Biochemist: Which surface of this Bacillaceae acyltransferase does the nanobody cover? Both chains are numbered sequentially, without antibody numbering.

Target: MHFELLLEAILGQREIIHELECSICGFNETYYRDPVTKQSIGRACKTCNFVQKFEGVKLAEERAS

Starting nanobody: QVQLVESGGGSVQAGGSLRLSCAASGRTSSIYLMAWFRQAPGKERENVAVINWSSGSTYYAESVKGRFTISRDNAKNTVYLQMNSLKPEDTAVYYCAAYSGSDNFYNLSLDDFYWGQGTQVTVSS

Folding the sequences together gives this model.
């Protein structure tokens, strides 16, 4: 399974915040935070093979997808 | 615009070691990840090891953890896979792959990777 290892390589150590419906495929996408700092670090949809890594403080985009 | 050339494959007996090399050329400055995949006959191609090109952080599939080591030679734009304690189930074509990311969005479909030609590794019991 290639997605999980690549996801770890991009986001690193991560903790799930919640899941939302993926606007592209209708399946779930997962939102992640840094387990130490608790900062939001990214989101991913396994069905779409998609990862977004958040850069710093992107609060306006935090709940949009 | 990235070319990858693998080398180092061959036949060894179980318990043996091999070292694979993958030389990258072209627009290597845009490479974000380098990885090794493998594909045995009748099976899907699977990710074996990943190295983050900038940070040097490494990640391994559970089936090879503790036996395989991915590394990078920055001066040669080359990534290596040191394979120790080889088992017959490690027999496969090993592929070097590069992902050339440009921002914080990553499409991890295998179609978005650059691929080498593959090198055969055969482990006999």
């Amino acid at each position: 399974m290639h997605f999980e290892l690549l996801l770890e390589a991009i986001l690193g150590q991560r903790e799930i915040i919640h899941e939302l419906e993926c606007s592209i495929c209708g399946f779930n996408e997962t939102y992640y935070r840094d387990p130490v700092t608790k900062q939001s670090i990214g989101r991913a949809c396994k069905t779409c093979n998609f990862v977004q890594k958040f850069e710093g403080v992107k609060l306006a985009e935090e709940r949009a997808s | 615009q990235v070319q990858l050339v693998e080398s180092g494959g061959g036949s060894v007996q179980a318990g043996g070691s091999l070292r694979l090399s993958c030389a990258a050329s072209g627009r290597t400055s845009s490479i974000y990840l380098m990885a090794w995949f493998r594909q045995a006959p009748g099976k899907e191609r699977e990710n074996v090891a990943v190295i983050n090109w900038s940070s040097g952080s490494t990640y391994y599939a559970e089936s090879v953890k503790g036996r395989f080591t991915i590394s990078r030679d920055n001066a040669k734009n080359t990534v290596y896979l040191q394979m120790n304690s080889l088992k017959p189930e490690d027999t496969a074509v090993y592929y070097c792959a590069a992902y050339s990311g440009s921002d914080n969005f990553y499409n991890l479909s295998l179609d978005d990777f650059y691929w080498g030609q593959g090198t055969q590794v055969t482990v006999s019991s």

Structural biologist: It covers the target's N-terminal helix, His2 to Ile10, and the strand from Asn49 to Lys53. The binder's framework and CDR2 meet the helix, while CDR3 touches both and pairs backbones with the strand. All structures and binding outcomes here are computed, not measured.

Biochemist: What outcome is expected from V50T with Y59I?

Structural biologist: Probably diminished binding, with no reliable pose. In the starting binder, CDR2's Val50 and Tyr59 both lie against target Leu5 and Ala9. Adding a hydroxyl and removing a ring may spoil that greasy contact.

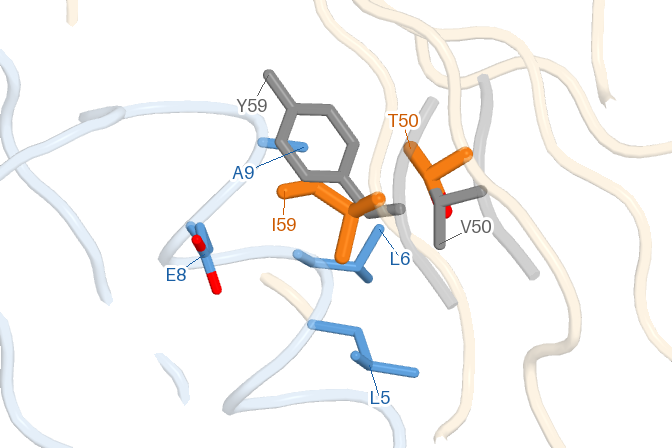
V50T and Y59I by target Leu5, Leu6, Glu8 and Ala9, with old side chains gray, new ones orange and target residues blue. These views use one predicted model apiece and draw its polar contacts as dashes; a bond that most other predictions lack is treated as absent in the text.

Biochemist: I only want improvements. Do N52K and N104Q qualify?

Structural biologist: They do; predicted binding goes up, and this becomes the working design. Binder Asn52 only grazes target Ala9, whereas the longer lysine packs there, hydrogen-bonds to its backbone and forms a salt bridge with target Glu61. In CDR3, Gln104 keeps the backbone pairing with target Lys53 and adds another hydrogen bond to that backbone. Either edit could be responsible.

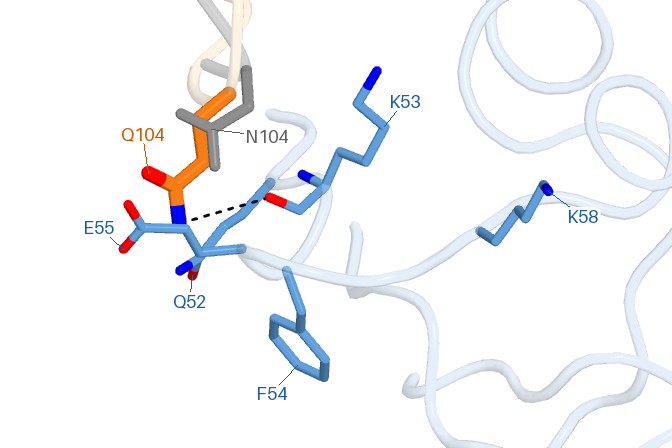
N104Q beside target Gln52, Lys53 and Glu55.

Biochemist: How does the variant with L108Y and S109P compare?

Structural biologist: It is predicted to bind more weakly, and its placement is uncertain. Binder Leu108 nestles against target Phe3, Leu6 and Ile10 and pairs backbones with Asn49, which binder Ser109 just brushes. Tyrosine may crowd the site, or proline may distort the loop.

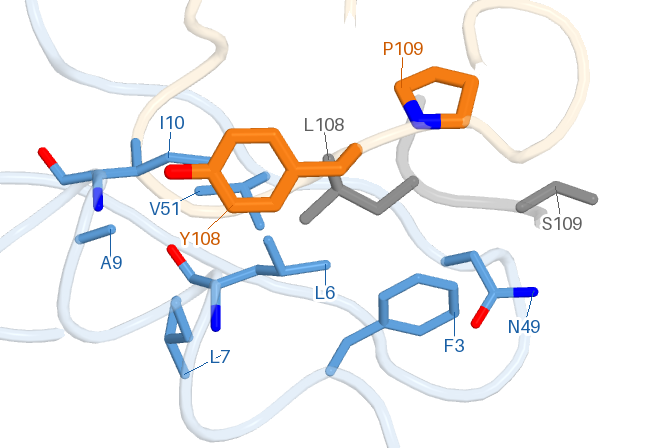
L108Y and S109P laid onto the earlier pose, near target Phe3, Leu6, Ile10 and Asn49.

Biochemist: What happens with K52L and Q104V?

Structural biologist: Binding probably deteriorates. Binder Leu52 still touches target Ala9, but cannot make the hydrogen bond or salt bridge. Binder Val104 keeps only the backbone pairing with target Lys53. These sites seem to reward long polar side chains.

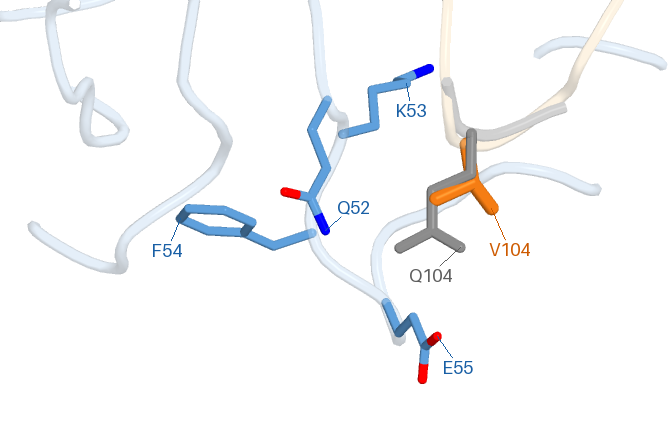
Q104V near target Lys53 and Glu55.

Biochemist: Do Y106M and L108Y improve the fit?

Structural biologist: No, predicted binding worsens. The binder's backbone pairing survives, but Met106 loses the ring's packing on target Val51, and Tyr108 trades target Ile10 for Asn49. New contacts, binder Tyr32 with target Ile10 and binder Asp103 with target Lys53, apparently don't compensate.

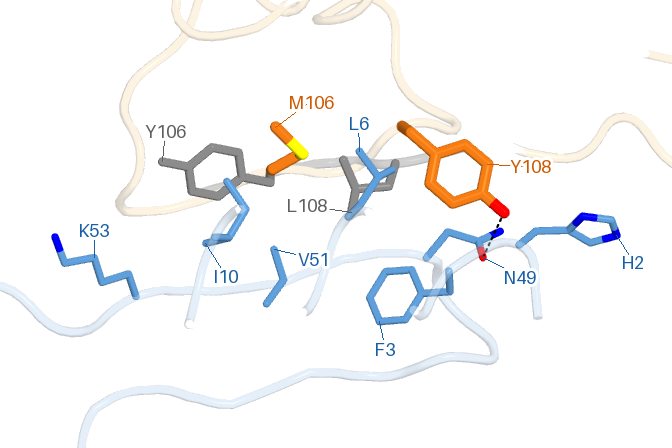
Y106M and L108Y near target Phe3, Leu6, Ile10 and Val51.

Biochemist: What should I expect from Q104L with Y106W?

Structural biologist: Probably weaker binding. Binder Trp106 meets target Ile10 and Val51 as tyrosine does, gaining no partner. Binder Leu104 still lies against target Glu55 but lacks glutamine's extra hydrogen bond to Lys53, a plausible cost.

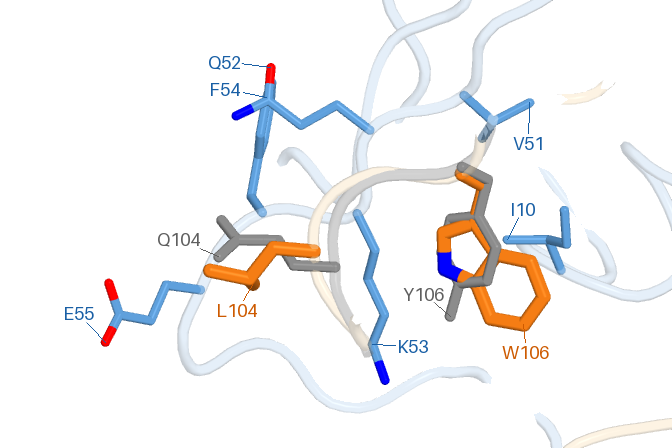
Q104L and Y106W by target Ile10, Val51, Lys53 and Glu55.

Biochemist: Would K52N with F105Y count as an improvement?

Structural biologist: It wouldn't; computed binding goes down. Binder Tyr105 keeps phenylalanine's packing on target Phe50 and Gln52 and adds a hydrogen bond to the latter. But restoring asparagine gives up lysine's bonds to target Ala9 and Glu61, and binder Leu33 leaves target Leu6. Those losses may outweigh the gain.

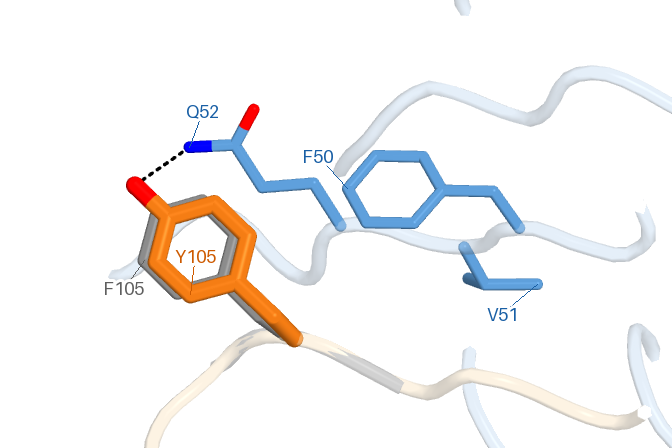
F105Y against target Phe50 and Gln52.

Biochemist: Compare D103S plus L108R with the working design.

Structural biologist: Predicted binding is far weaker, with no dependable pose. Binder Asp103 hardly reaches target Lys53, so I suspect the arginine, which brings a charge to leucine's nonpolar site among target Phe3, Leu6 and Ile10.

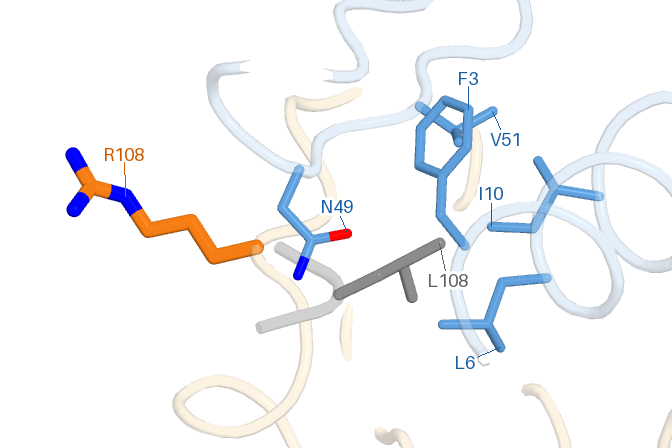
L108R by target Phe3, Leu6 and Ile10.

Biochemist: What do Y59R and L108I do?

Structural biologist: Binding probably deteriorates sharply, and the model settles on no clear arrangement. Binder Tyr59 covers target Leu5, Glu8 and Ala9 and hydrogen-bonds to Glu61. Arginine may replace that flat ring poorly, though isoleucine's different branching could also matter.

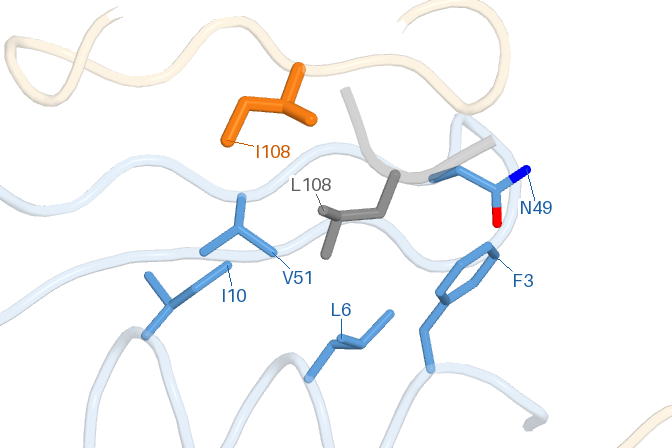
L108I laid onto the earlier pose, near target Phe3, Leu6 and Ile10.

Biochemist: Is complementarity better with S57F and L110M?

Structural biologist: No, modelled binding worsens. In CDR2, Phe57 rests on target Glu61, which serine scarcely reaches, and binder Met110 meets target His2 as leucine does. The contacts don't explain the drop, though phenylalanine offers a carboxylate no conventional hydrogen bond.

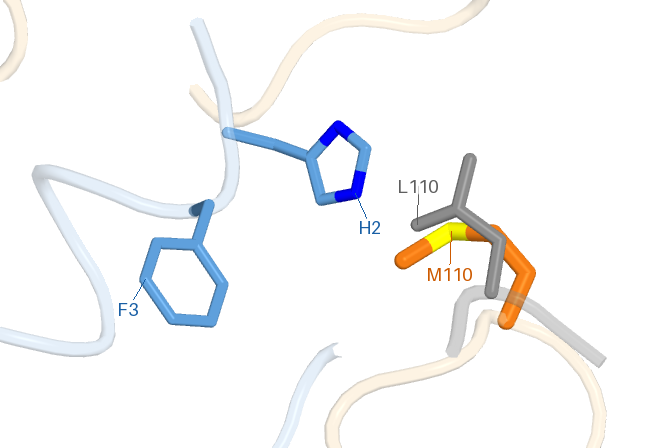
L110M near target His2 and Phe3.

Biochemist: What is the outlook for L33E with S57L?

Structural biologist: Probably much diminished binding, without a trustworthy pose. CDR1's Leu33 sits against target Leu6, where glutamate would risk burying a charge. Binder Leu57 would also put a greasy group near target Glu61.

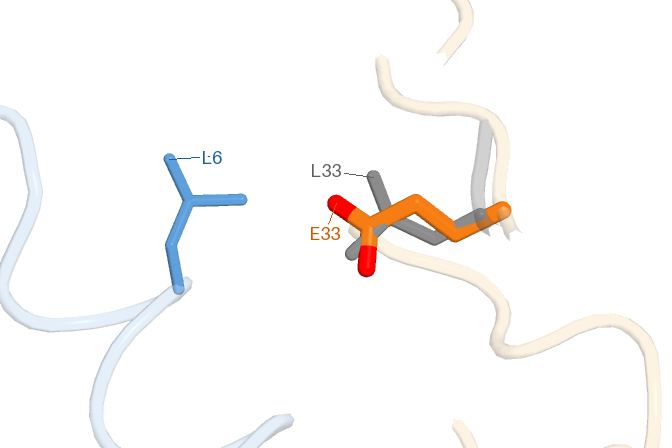
L33E laid onto the earlier pose, beside target Leu6.

Biochemist: Do S57H and D103G make the cut?

Structural biologist: They do; predicted binding rises, and both enter the working design. Binder His57 packs against target Glu61 and hydrogen-bonds to it, so a polar ring seems to suit that acid. Binder Gly103, like aspartate, only skims target Lys53, but its flexibility might contribute.

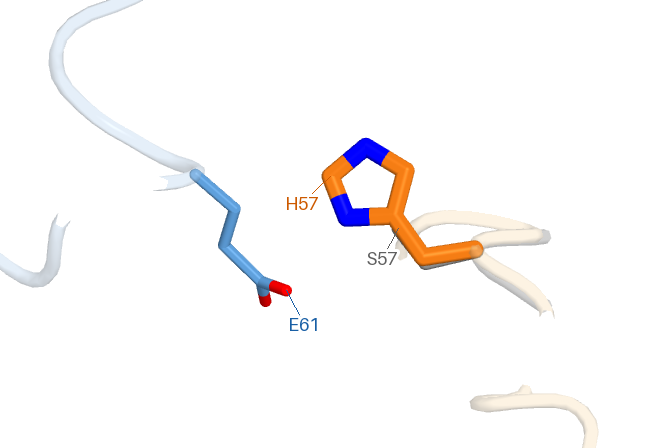
S57H beside target Glu61.

Biochemist: How does L108V with D112N compare?

Structural biologist: It is predicted to bind more tightly, so both edits carry forward. Binder Val108 loses target Ile10 but keeps leucine's packing on Phe3, Leu6 and Asn49 and its backbone bonds to His2 and Asn49. Binder position 112 has no lasting contact either way. The contacts leave this gain unexplained.

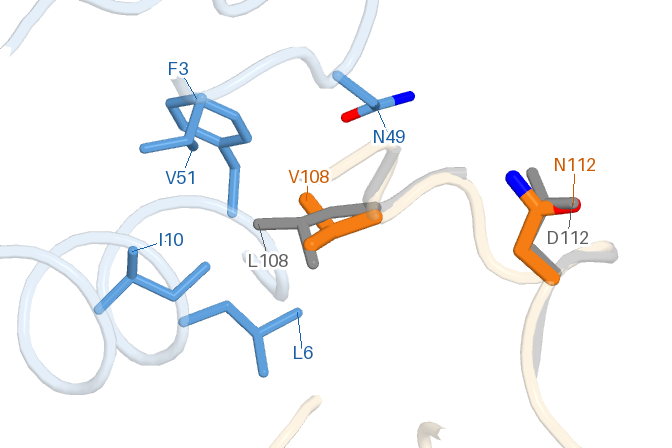
L108V and D112N, with target Phe3, Leu6, Ile10 and Asn49.

Biochemist: What happens with F105H and S109Q?

Structural biologist: Binding probably falls steeply, and no pose is convincing. Binder Phe105 lies on target Phe50 and Gln52, which the smaller, more polar histidine may cover poorly. Binder Ser109 is at the fringe of target His2 and Asn49, where glutamine might intrude.

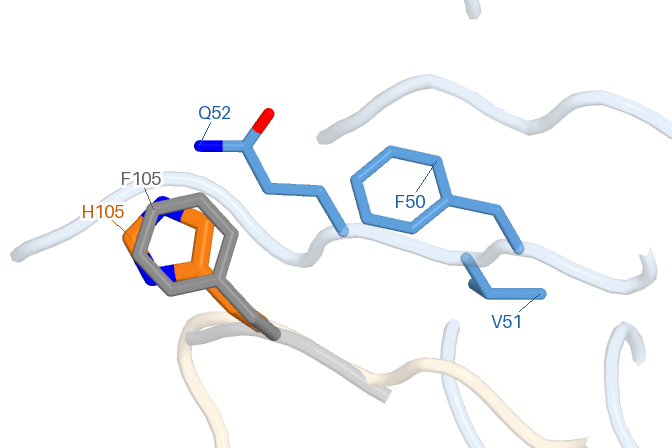
F105H by target Phe50 and Gln52.

Biochemist: Do S54N and S100T improve the interface?

Structural biologist: No, predicted binding is about unchanged, and the working design stays. Neither binder position, in CDR2 or CDR3, touches the target consistently before or after.

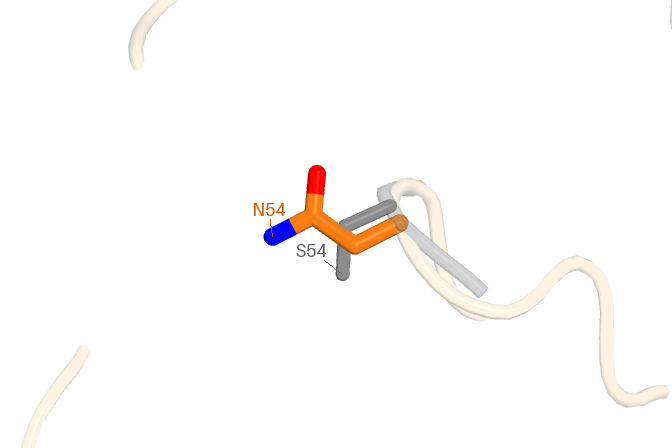
S54N, with no target residue close enough to draw.

Biochemist: What is expected of V50S with N107R?

Structural biologist: Probably far weaker binding, with the pose unresolved. Serine would shrink binder Val50's nonpolar contact with target Leu5. Arginine adds bulk and charge where binder Asn107 lightly touches target Cys48 and Asn49. Either could be the cause.

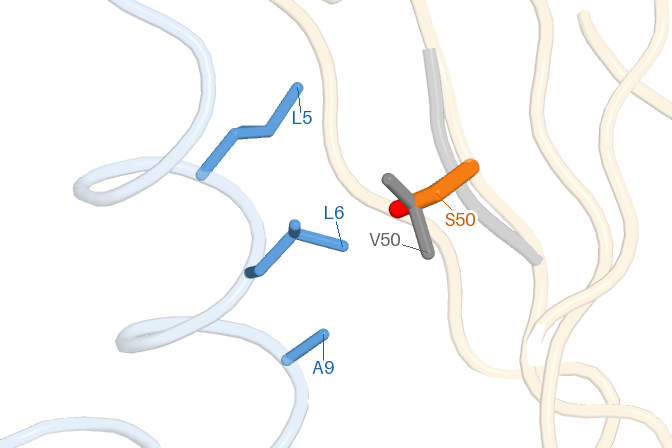
V50S laid onto the earlier pose, near target Leu5, Leu6 and Ala9.

Biochemist: Are K52R and F105I worth keeping?

Structural biologist: No; predicted binding goes down. Binder Arg52 keeps the bond to target Ala9's backbone and makes a salt bridge with Glu61, which lysine by now lacks, but it approaches the like-charged target Lys53. Binder Ile105 keeps phenylalanine's partners, while binder Leu33 loses target Leu6. Repulsion or poorer packing may be responsible.

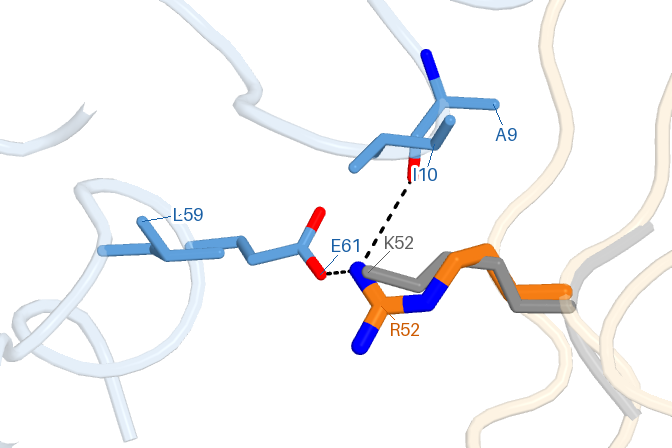
K52R near target Ala9 and Glu61.

Biochemist: And how does Y106W with V108T compare?

Structural biologist: It is predicted to bind much more weakly. Binder Trp106 again keeps tyrosine's contacts. Binder Thr108 adds a hydrogen bond to target Asn49's backbone but loses Phe3. Threonine is nearly valine's shape, so polarity is a likely problem, though tryptophan may share the blame.

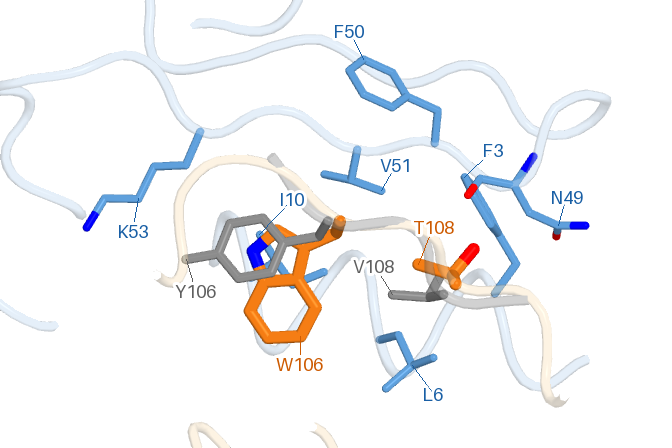
Y106W and V108T near target Phe3, Leu6, Asn49 and Val51.

Biochemist: Which design is best overall?

Structural biologist: The one carrying N52K, S57H, D103G, N104Q, L108V and D112N. It is predicted to bind far better than the start, with moderate confidence in the interface.

Final nanobody: QVQLVESGGGSVQAGGSLRLSCAASGRTSSIYLMAWFRQAPGKERENVAVIKWSSGHTYYAESVKGRFTISRDNAKNTVYLQMNSLKPEDTAVYYCAAYSGSGQFYNVSLDNFYWGQGTQVTVSS

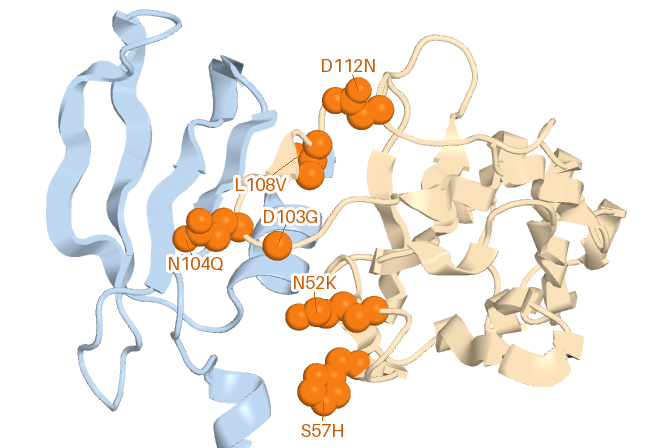
The final complex, target pale blue and binder pale orange, with side chains that differ from the start as orange spheres.

Biochemist: So what does this target want from a binder?

Structural biologist: The predictions favor nonpolar cover for its helix: binder Leu33 and Phe113 on target Leu6, binder Val50 and Tyr59 on target Leu5, and binder Phe37 and Leu110 on target His2. Along the strand, they favor backbone pairing through binder positions 104, 106 and 108, with glutamine at 104, aromatic rings at 105 and 106, and a compact hydrophobic side chain at 108.

Near target Ala9 and Glu61, they favor binder Lys52 and His57, although the final model shows histidine only packing on Glu61 and no salt bridge from lysine.

They disfavor charged or polar replacements at binder 33, 50 and 108, losing the ring at 59, and purely greasy side chains at 52, 57 and 104. Since the edits come in pairs, each single-position preference remains an inference.